Designing a minibinder against a NIPSNAP domain-containing protein from Roseobacteraceae

Target sequence: MITCFLKYEIDPAKVADFEIYAKAWIHNINCMGGTHHGYWLPSEGPSDLAWCAFSFPSLADYETYRVEMETDPGCIAAYDHSERTKCIRRWDRHFTRPVLTGESPADLGLM

Starting binder sequence: HEKVTLEKLERLLKRFLKLAREKGPKVSREAKHEVASGLRAYKEQNGSSEKFEKFRAEAVSVLRQLPVRRMIN

Structure prediction before any mutation:
């Protein structure tokens, strides 16, 4: 399993446009073999930072999705929305190996 | 819905390559979509196998050489 974290720098005047973009991508990824974990929009702190995370079962599944999205009508619509509104200024994309289960220190052999 | 076979995926990929070579990437877009969505549908219906994963890796490599848009997600 791999998890992609995205940090977005957005236009603070266009958070409503970004929220539309975010809702579309939650749907798109959930429909195309991924699991979307959600978006986090500005609340307290910087007015121009947003975040999301989503997962795929493997890098190969993600790479297949990346090709499919180029021609998927829903993905194209969300892309066109972001290009029209210019709500996104920059982004950083990070791929990680998730650790989603905990164990007691005793079961981990630390005690 | 319709069962997806590796033979069908091979035919779709060959058709995409022919269209892309003869007509360019814009004309081949629908054929590209059929290959890419077919790969996902095959896995959903049949799961993964070594033969499928080898085919998928080759197909994705070929399809990525002709990008249309630079999407973030």

All structures and outcomes here are computed predictions, plausible but not verified by experiment.

The first round changes the binder's second helix with Ala36→Phe and Lys43→Arg. Ala36 rests against the target's Val67 and Glu68, and Lys43 forms a salt bridge with its Asp61. How is binding expected to compare with the starting design?

It is likely much impaired, so the starting design remains the parent, the best design so far. The variant has no reliably modelled placement on the target, and the effects of the two changes cannot be separated.

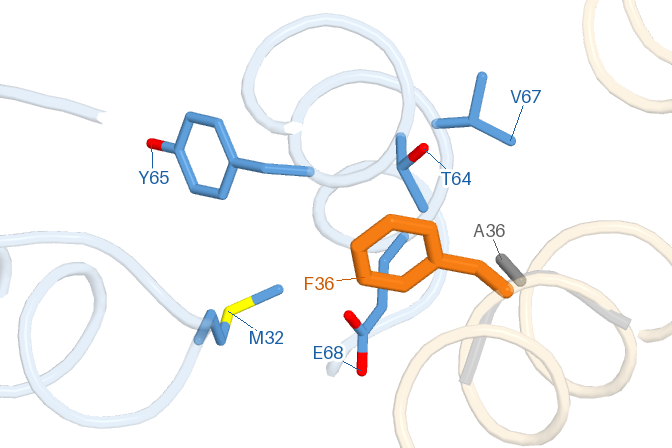
Ala36→Phe, overlaid on the parent's pose near target Thr64, Val67 and Glu68, with the old side chain gray, the new one orange and target residues blue. In every panel, a dashed line is a polar contact in that particular model; the text follows the consensus of the predictions, so the two can differ.

The next round pairs Ala20→Lys in the first helix with Lys32→Arg in the second. Ala20 has no lasting contact with the target, while Lys32 forms a salt bridge with target Glu70 and touches Thr71. Would you keep this variant or drop it?

Keep it; predicted binding improves, and both changes enter the parent. Lys20 stays out of the interface, while Arg32 retains the salt bridge and now lies against target Val67. Arginine's longer reach is a plausible explanation, though neither change is tested alone.

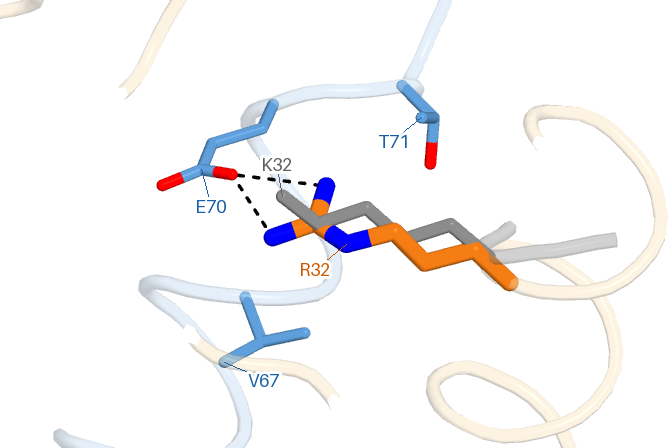
Lys32→Arg beside target Val67, Glu70 and Thr71.

Leu39, in the binder's second helix, leans on target Thr64. How would you rate Leu39→Asn as a change to binding?

Very harmful, most likely, and the parent stays. No dependable complex emerges. Asparagine is close to leucine in size but polar and less suited to a helix, so it may weaken either the nonpolar contact or the helix itself.

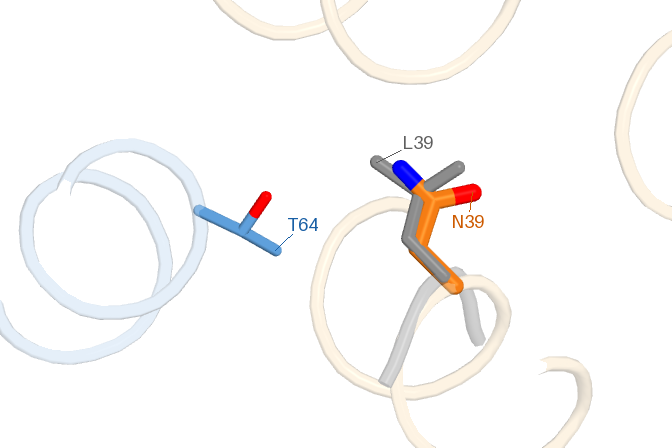
Leu39→Asn, overlaid on the parent's pose beside target Thr64.

Ile72→Tyr and Asn73→Asp alter the tip of the binder's tail. Ile72 nestles among target Leu6, Tyr8, Ile88 and Trp91. Asn73 hydrogen-bonds to target Tyr8, Tyr21 and Tyr39, and through its backbone to Tyr62 and Tyr65. Do these changes leave affinity intact?

No, predicted affinity drops, and neither is kept. Tyr72 lies against target Trp91 and Arg93, leaving the other nonpolar partners. Asp73 gains salt bridges to target Arg66 and Arg93, but the hydrogen bonds to the tyrosines are rearranged. Binder Arg69 also loses touch with target Tyr79, and binder Met71 with target Trp25. The new charge pairs apparently do not repay the disturbed fit of the tail.

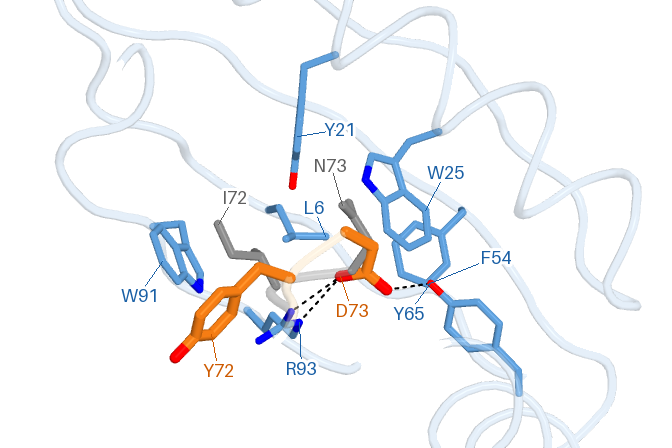
Ile72→Tyr and Asn73→Asp among target Leu6, Tyr21, Trp25, Phe54, Tyr65, Trp91 and Arg93.

Ala36→Leu comes with Arg64→Ala, in the loop after the binder's third helix. Ala36 sits against target Val67 and Glu68, and Arg64 only grazes target Glu63. Does binding go down after these changes?

Yes, it is predicted to fall sharply, and the parent stands. The variant finds no trustworthy bound position, so contacts cannot show whether the added leucine or the missing arginine is responsible.

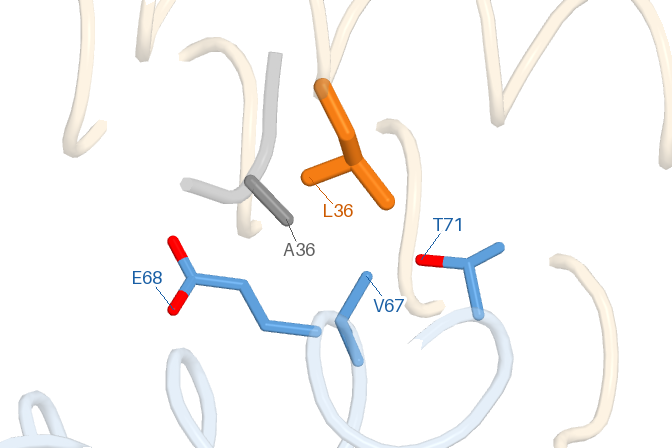
Ala36→Leu with target Val67, Glu68 and Thr71.

This round combines Val60→Ala in the third helix with Arg69→Lys in the tail. Val60 touches target Glu63 and Thr64, while Arg69 lies along target Ile76 and Tyr79 and forms a salt bridge with Asp80. What is the expected outcome relative to the parent?

Binding is likely far weaker, and both changes are discarded. The modelled placement becomes uncertain. Alanine offers less nonpolar surface, and lysine keeps the charge without arginine's broad, flat end; either loss could matter.

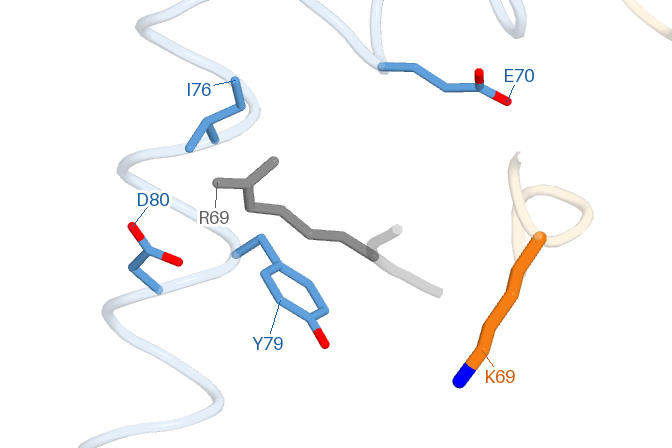
Arg69→Lys, overlaid on the parent's pose near target Ile76, Tyr79 and Asp80.

Binder Arg29, in the second helix, touches target Thr71. Binder Arg56, in the third, stretches across target Ala60, Asp61 and Thr64, making a salt bridge with the aspartate. Would you keep or drop a variant with Arg29→His and Arg56→Met?

Drop it; predicted binding suffers badly. His29 only brushes Thr71, Met56 scarcely reaches Thr64, and binder Leu39 and Val60 both come away from Thr64. Methionine cannot make the salt bridge, whose loss may loosen this region, although this round alone cannot assign the blame.

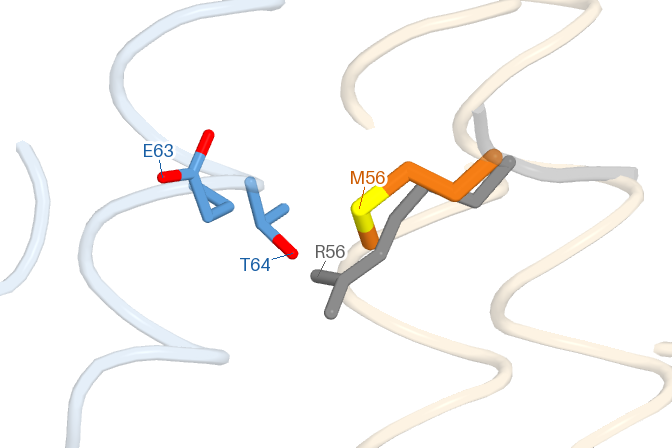
Arg56→Met near target Glu63 and Thr64, with the parent overlaid on the variant's pose.

His33→Phe and Arg40→Asn both fall in the binder's second helix. His33 hydrogen-bonds to target Thr71 and touches Asp72, while Arg40 rests on target Met32 and forms a salt bridge with Glu68. How would you rate the pair?

Strongly harmful, most likely, so the parent is unchanged. There is no convincing bound structure to inspect. Phenylalanine lacks histidine's hydrogen-bonding nitrogens, and asparagine is short and uncharged, so each could remove a useful polar contact.

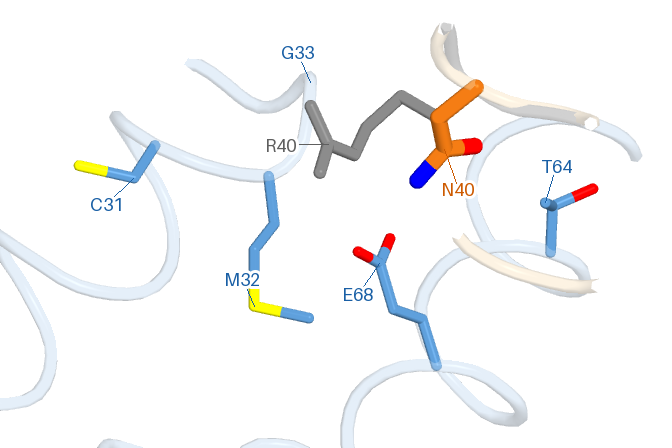
Arg40→Asn, overlaid on the parent's pose near target Met32, Thr64 and Glu68.

Arg40→Tyr, made alone, puts an aromatic ring where the binder meets target Met32 and Glu68. Is affinity preserved?

No, computed affinity drops steeply, and Arg40 stays. The variant cannot be placed with confidence. A tyrosine might cover the methionine, but it offers the glutamate no positive charge, which suggests that bulk alone cannot replace this arginine.

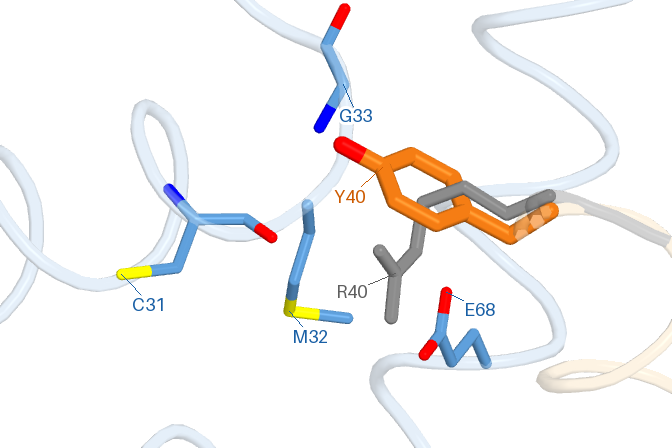
Arg40→Tyr, overlaid on the parent's pose near target Cys31, Met32, Gly33 and Glu68.

His33→Met replaces the binder ring that touches target Thr71 and Asp72 and hydrogen-bonds to the threonine. Does binding go down?

Yes, it is predicted to go down a long way, and His33 is retained. No settled binding arrangement appears. Like phenylalanine, methionine is a poor hydrogen-bonding partner, so this polar patch seems to prefer histidine's compact, polar ring.

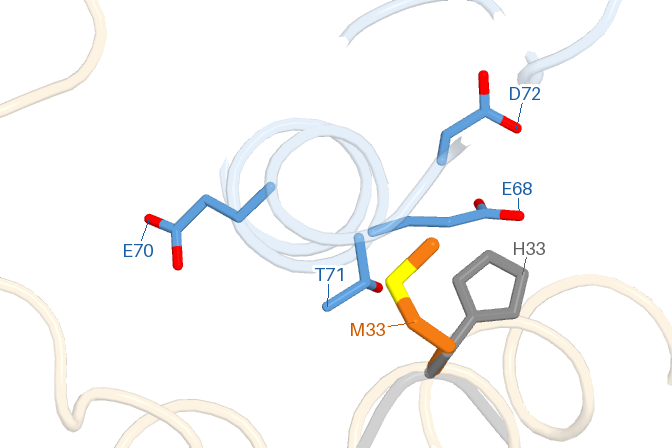
His33→Met, overlaid on the parent's pose near target Glu70, Thr71 and Asp72.

Ala36→Phe now comes by itself, enlarging the small second-helix side chain that faces target Val67 and Glu68. How is binding expected to compare with the parent?

It is likely improved, and Phe36 is carried forward. The ring keeps both neighbors and also reaches target Thr64. Binder Arg32 gains hydrogen bonds to target Thr71 and the backbone of Val67. In exchange, binder His33 loses its hydrogen bond to Thr71, and binder Leu39 and Leu63 lose their target contacts. Broader coverage of the target helix probably helps outweigh these losses. This casts suspicion on Lys43→Arg in the first round, though the parent there also lacks Lys20 and Arg32.

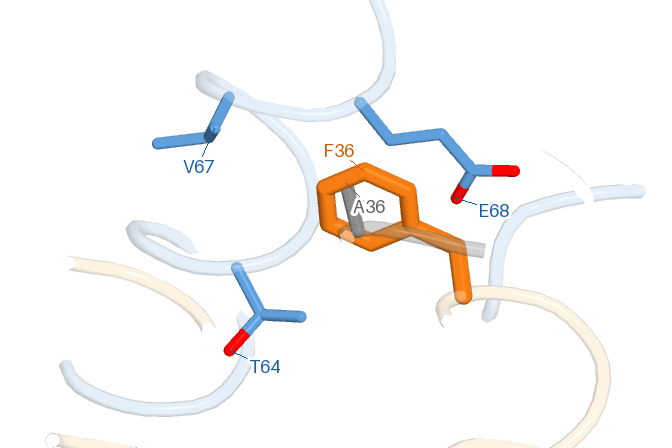
Ala36→Phe beside target Thr64, Val67 and Glu68.

Arg56→Leu in the third helix is paired with Arg70→Ala in the tail. Arg56 covers target Ala60 and Thr64 and forms a salt bridge with Asp61, whereas Arg70 makes only glancing contact with target Tyr79. Is this a variant to keep or to drop?

Drop it; binding is expected to suffer greatly. The model gives no reliable complex. Both variants that remove the charge at position 56 fare poorly, which hints that the salt bridge matters, but each carries a second change.

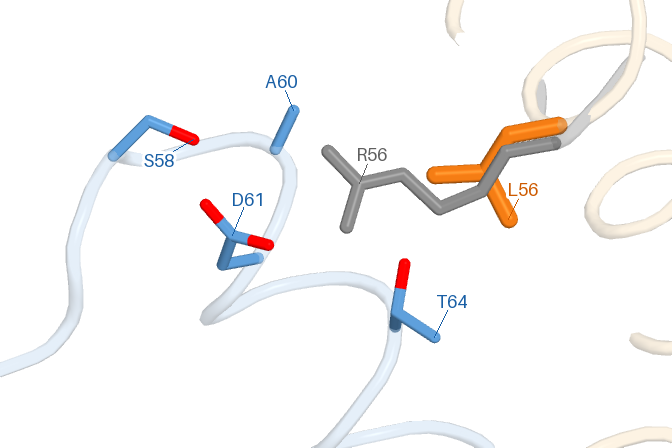
Arg56→Leu, overlaid on the parent's pose near target Ala60, Asp61 and Thr64.

In the current parent, third-helix Val60 touches target Thr64 and Val67. The binder's terminal Asn73 rests on target Trp25 and hydrogen-bonds to the surrounding tyrosines. How would you rate Val60→Ala together with Asn73→Leu?

Very harmful, most likely, and neither is adopted. The binder's position is left in doubt. Leucine's side chain cannot reproduce the amide's hydrogen bonds, but the smaller residue at position 60 could also contribute.

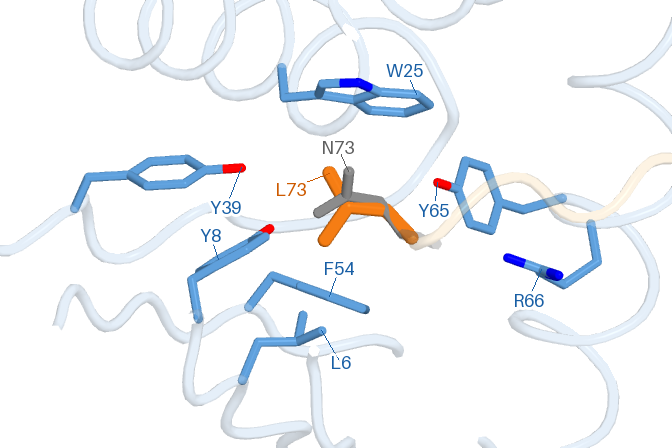
Asn73→Leu among target Tyr8, Trp25, Tyr39, Phe54 and Tyr65.

Arg40→Lys keeps the positive charge that the second helix presents to target Met32 and Glu68. Ile72→Leu keeps a nonpolar tail residue against target Leu6, Tyr8, Ile88 and Trp91. Do these changes leave affinity intact?

No, predicted affinity falls greatly, and the parent remains. Lys40 hardly reaches either partner and makes no salt bridge. Leu72 loses contact with Leu6, along with the backbone hydrogen bonds that Ile72 makes to target Arg66 and Arg93. Reach at one site, branching at the other, or both appear to matter beyond charge and hydrophobicity.

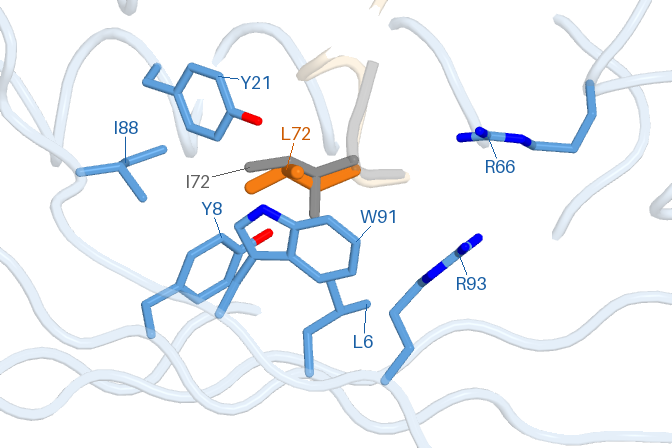
Ile72→Leu among target Leu6, Tyr8, Arg66, Ile88, Trp91 and Arg93.

Arg29→His is now made alone, at the second-helix position that touches target Thr71. Does binding go down after this change?

No, it is predicted to stay about level, and the parent keeps Arg29. His29 still touches Thr71 and adds a hydrogen bond to its backbone, with no clear benefit. This tolerance points to Arg56→Met as the likelier cause of the earlier paired loss, although the parent has since changed.

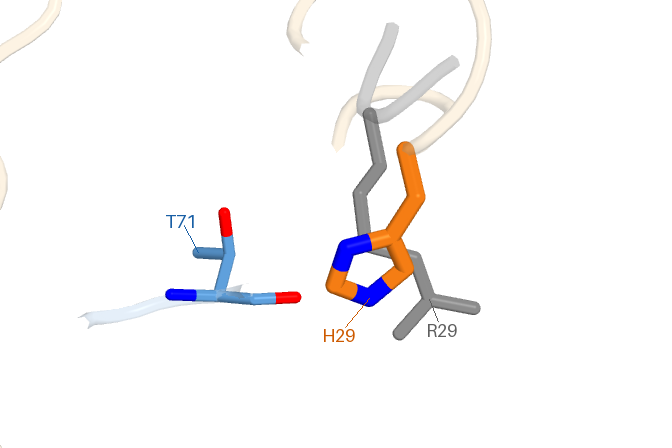
Arg29→His beside target Thr71.

Phe36→Met swaps the binder ring lying across target Thr64, Val67 and Glu68 for a flexible nonpolar chain. What outcome would you expect relative to the parent?

Binding is likely much impaired, so Phe36 stays. Met36 touches the same target residues, so its own contacts do not explain the drop. However, binder Val60 and Arg64 both lose contact with target Val67, suggesting that the rigid ring helps seat neighboring parts of the binder.

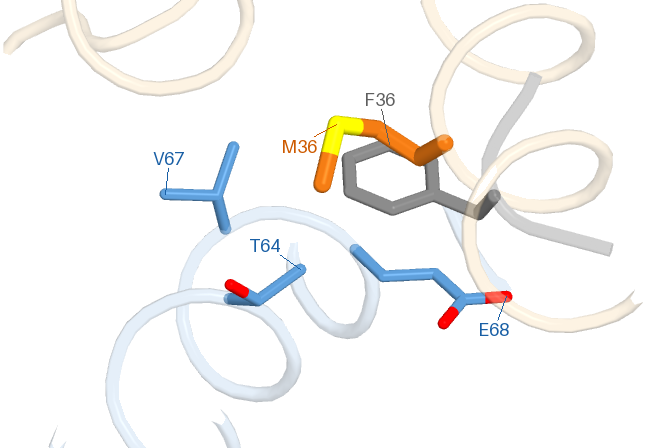
Phe36→Met beside target Thr64, Val67 and Glu68.

Gln65→Glu and Met71→Phe both lie in the binder's tail. Gln65 just skims target Glu70 and Thr71. Met71 sits among target Trp25, Met69, Cys75, Ile76 and Tyr79, with a backbone hydrogen bond to Arg66. Would you keep this variant or drop it?

Keep it; predicted binding improves, and both changes are adopted. Phe71 preserves methionine's contacts and adds target Glu70, while Glu65 remains at the margin. The gain comes even though binder Arg32 loses its salt bridge to Glu70 and binder Ile72 its backbone bond to Arg66. An aromatic ring plausibly fills this largely nonpolar pocket better, but a contribution from Glu65 cannot be excluded.

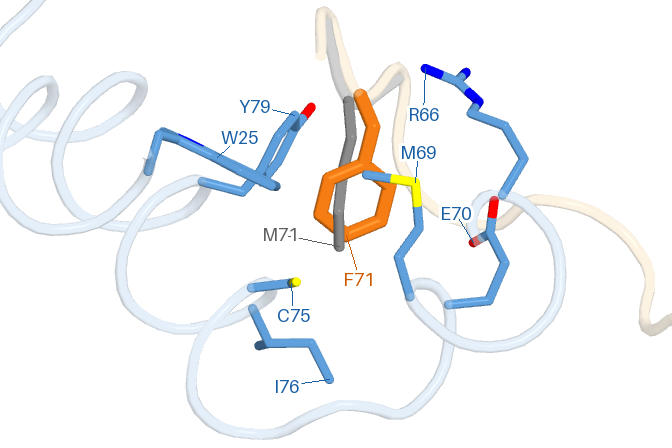
Met71→Phe among target Trp25, Met69, Glu70, Cys75, Ile76 and Tyr79.

The best design overall carries Ala20→Lys, Lys32→Arg, Ala36→Phe, Gln65→Glu and Met71→Phe. It is predicted to bind far better than the starting design, with a confidently modelled interface.

Final binder sequence: HEKVTLEKLERLLKRFLKLKREKGPKVSREARHEVFSGLRAYKEQNGSSEKFEKFRAEAVSVLRELPVRRFIN

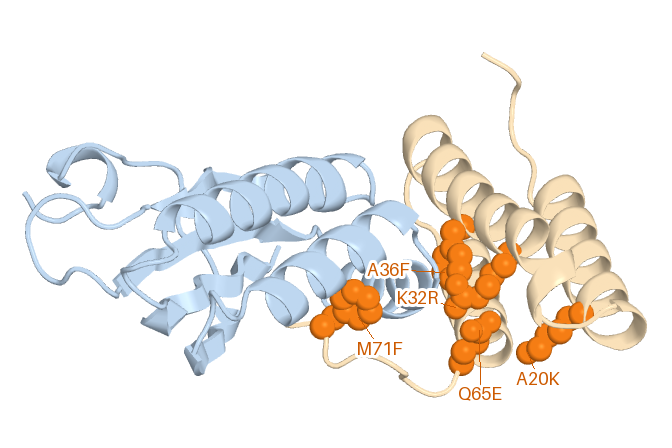
The final complex, with the target pale blue, the binder pale orange and the side chains that differ from the start as orange spheres.

The predictions favor a binder that lays two helices against the target helix running from Ala60 to Thr71 and tucks its tail into the neighboring pockets. On the binder's helices they favor phenylalanine at position 36, the only improvement isolated by a single change, with Val60 also covering target Thr64 and Val67. Polar side chains surround this patch: binder Arg32 and His33 hydrogen-bond to target Thr71, Arg40 pairs with target Glu68, Lys43 and Arg56 with target Asp61, and Arg64 with target Glu63.

In the tail, where all the evidence comes from paired changes, the favored residues are Arg69 beside target Asp80, a large nonpolar residue such as Phe71 between target Trp25 and Ile76, the branched Ile72 against target Leu6 and Trp91, and Asn73 offering its amide to the target's tyrosines.

The predictions argue against nonpolar replacements for binder His33, methionine at 36, asparagine at 39, giving up Arg40 and, less certainly, removing the charge at 56 or altering the last two residues. Position 29 tolerates histidine, but at the main contacts a similar charge or hydrophobicity is no guarantee of a similar fit.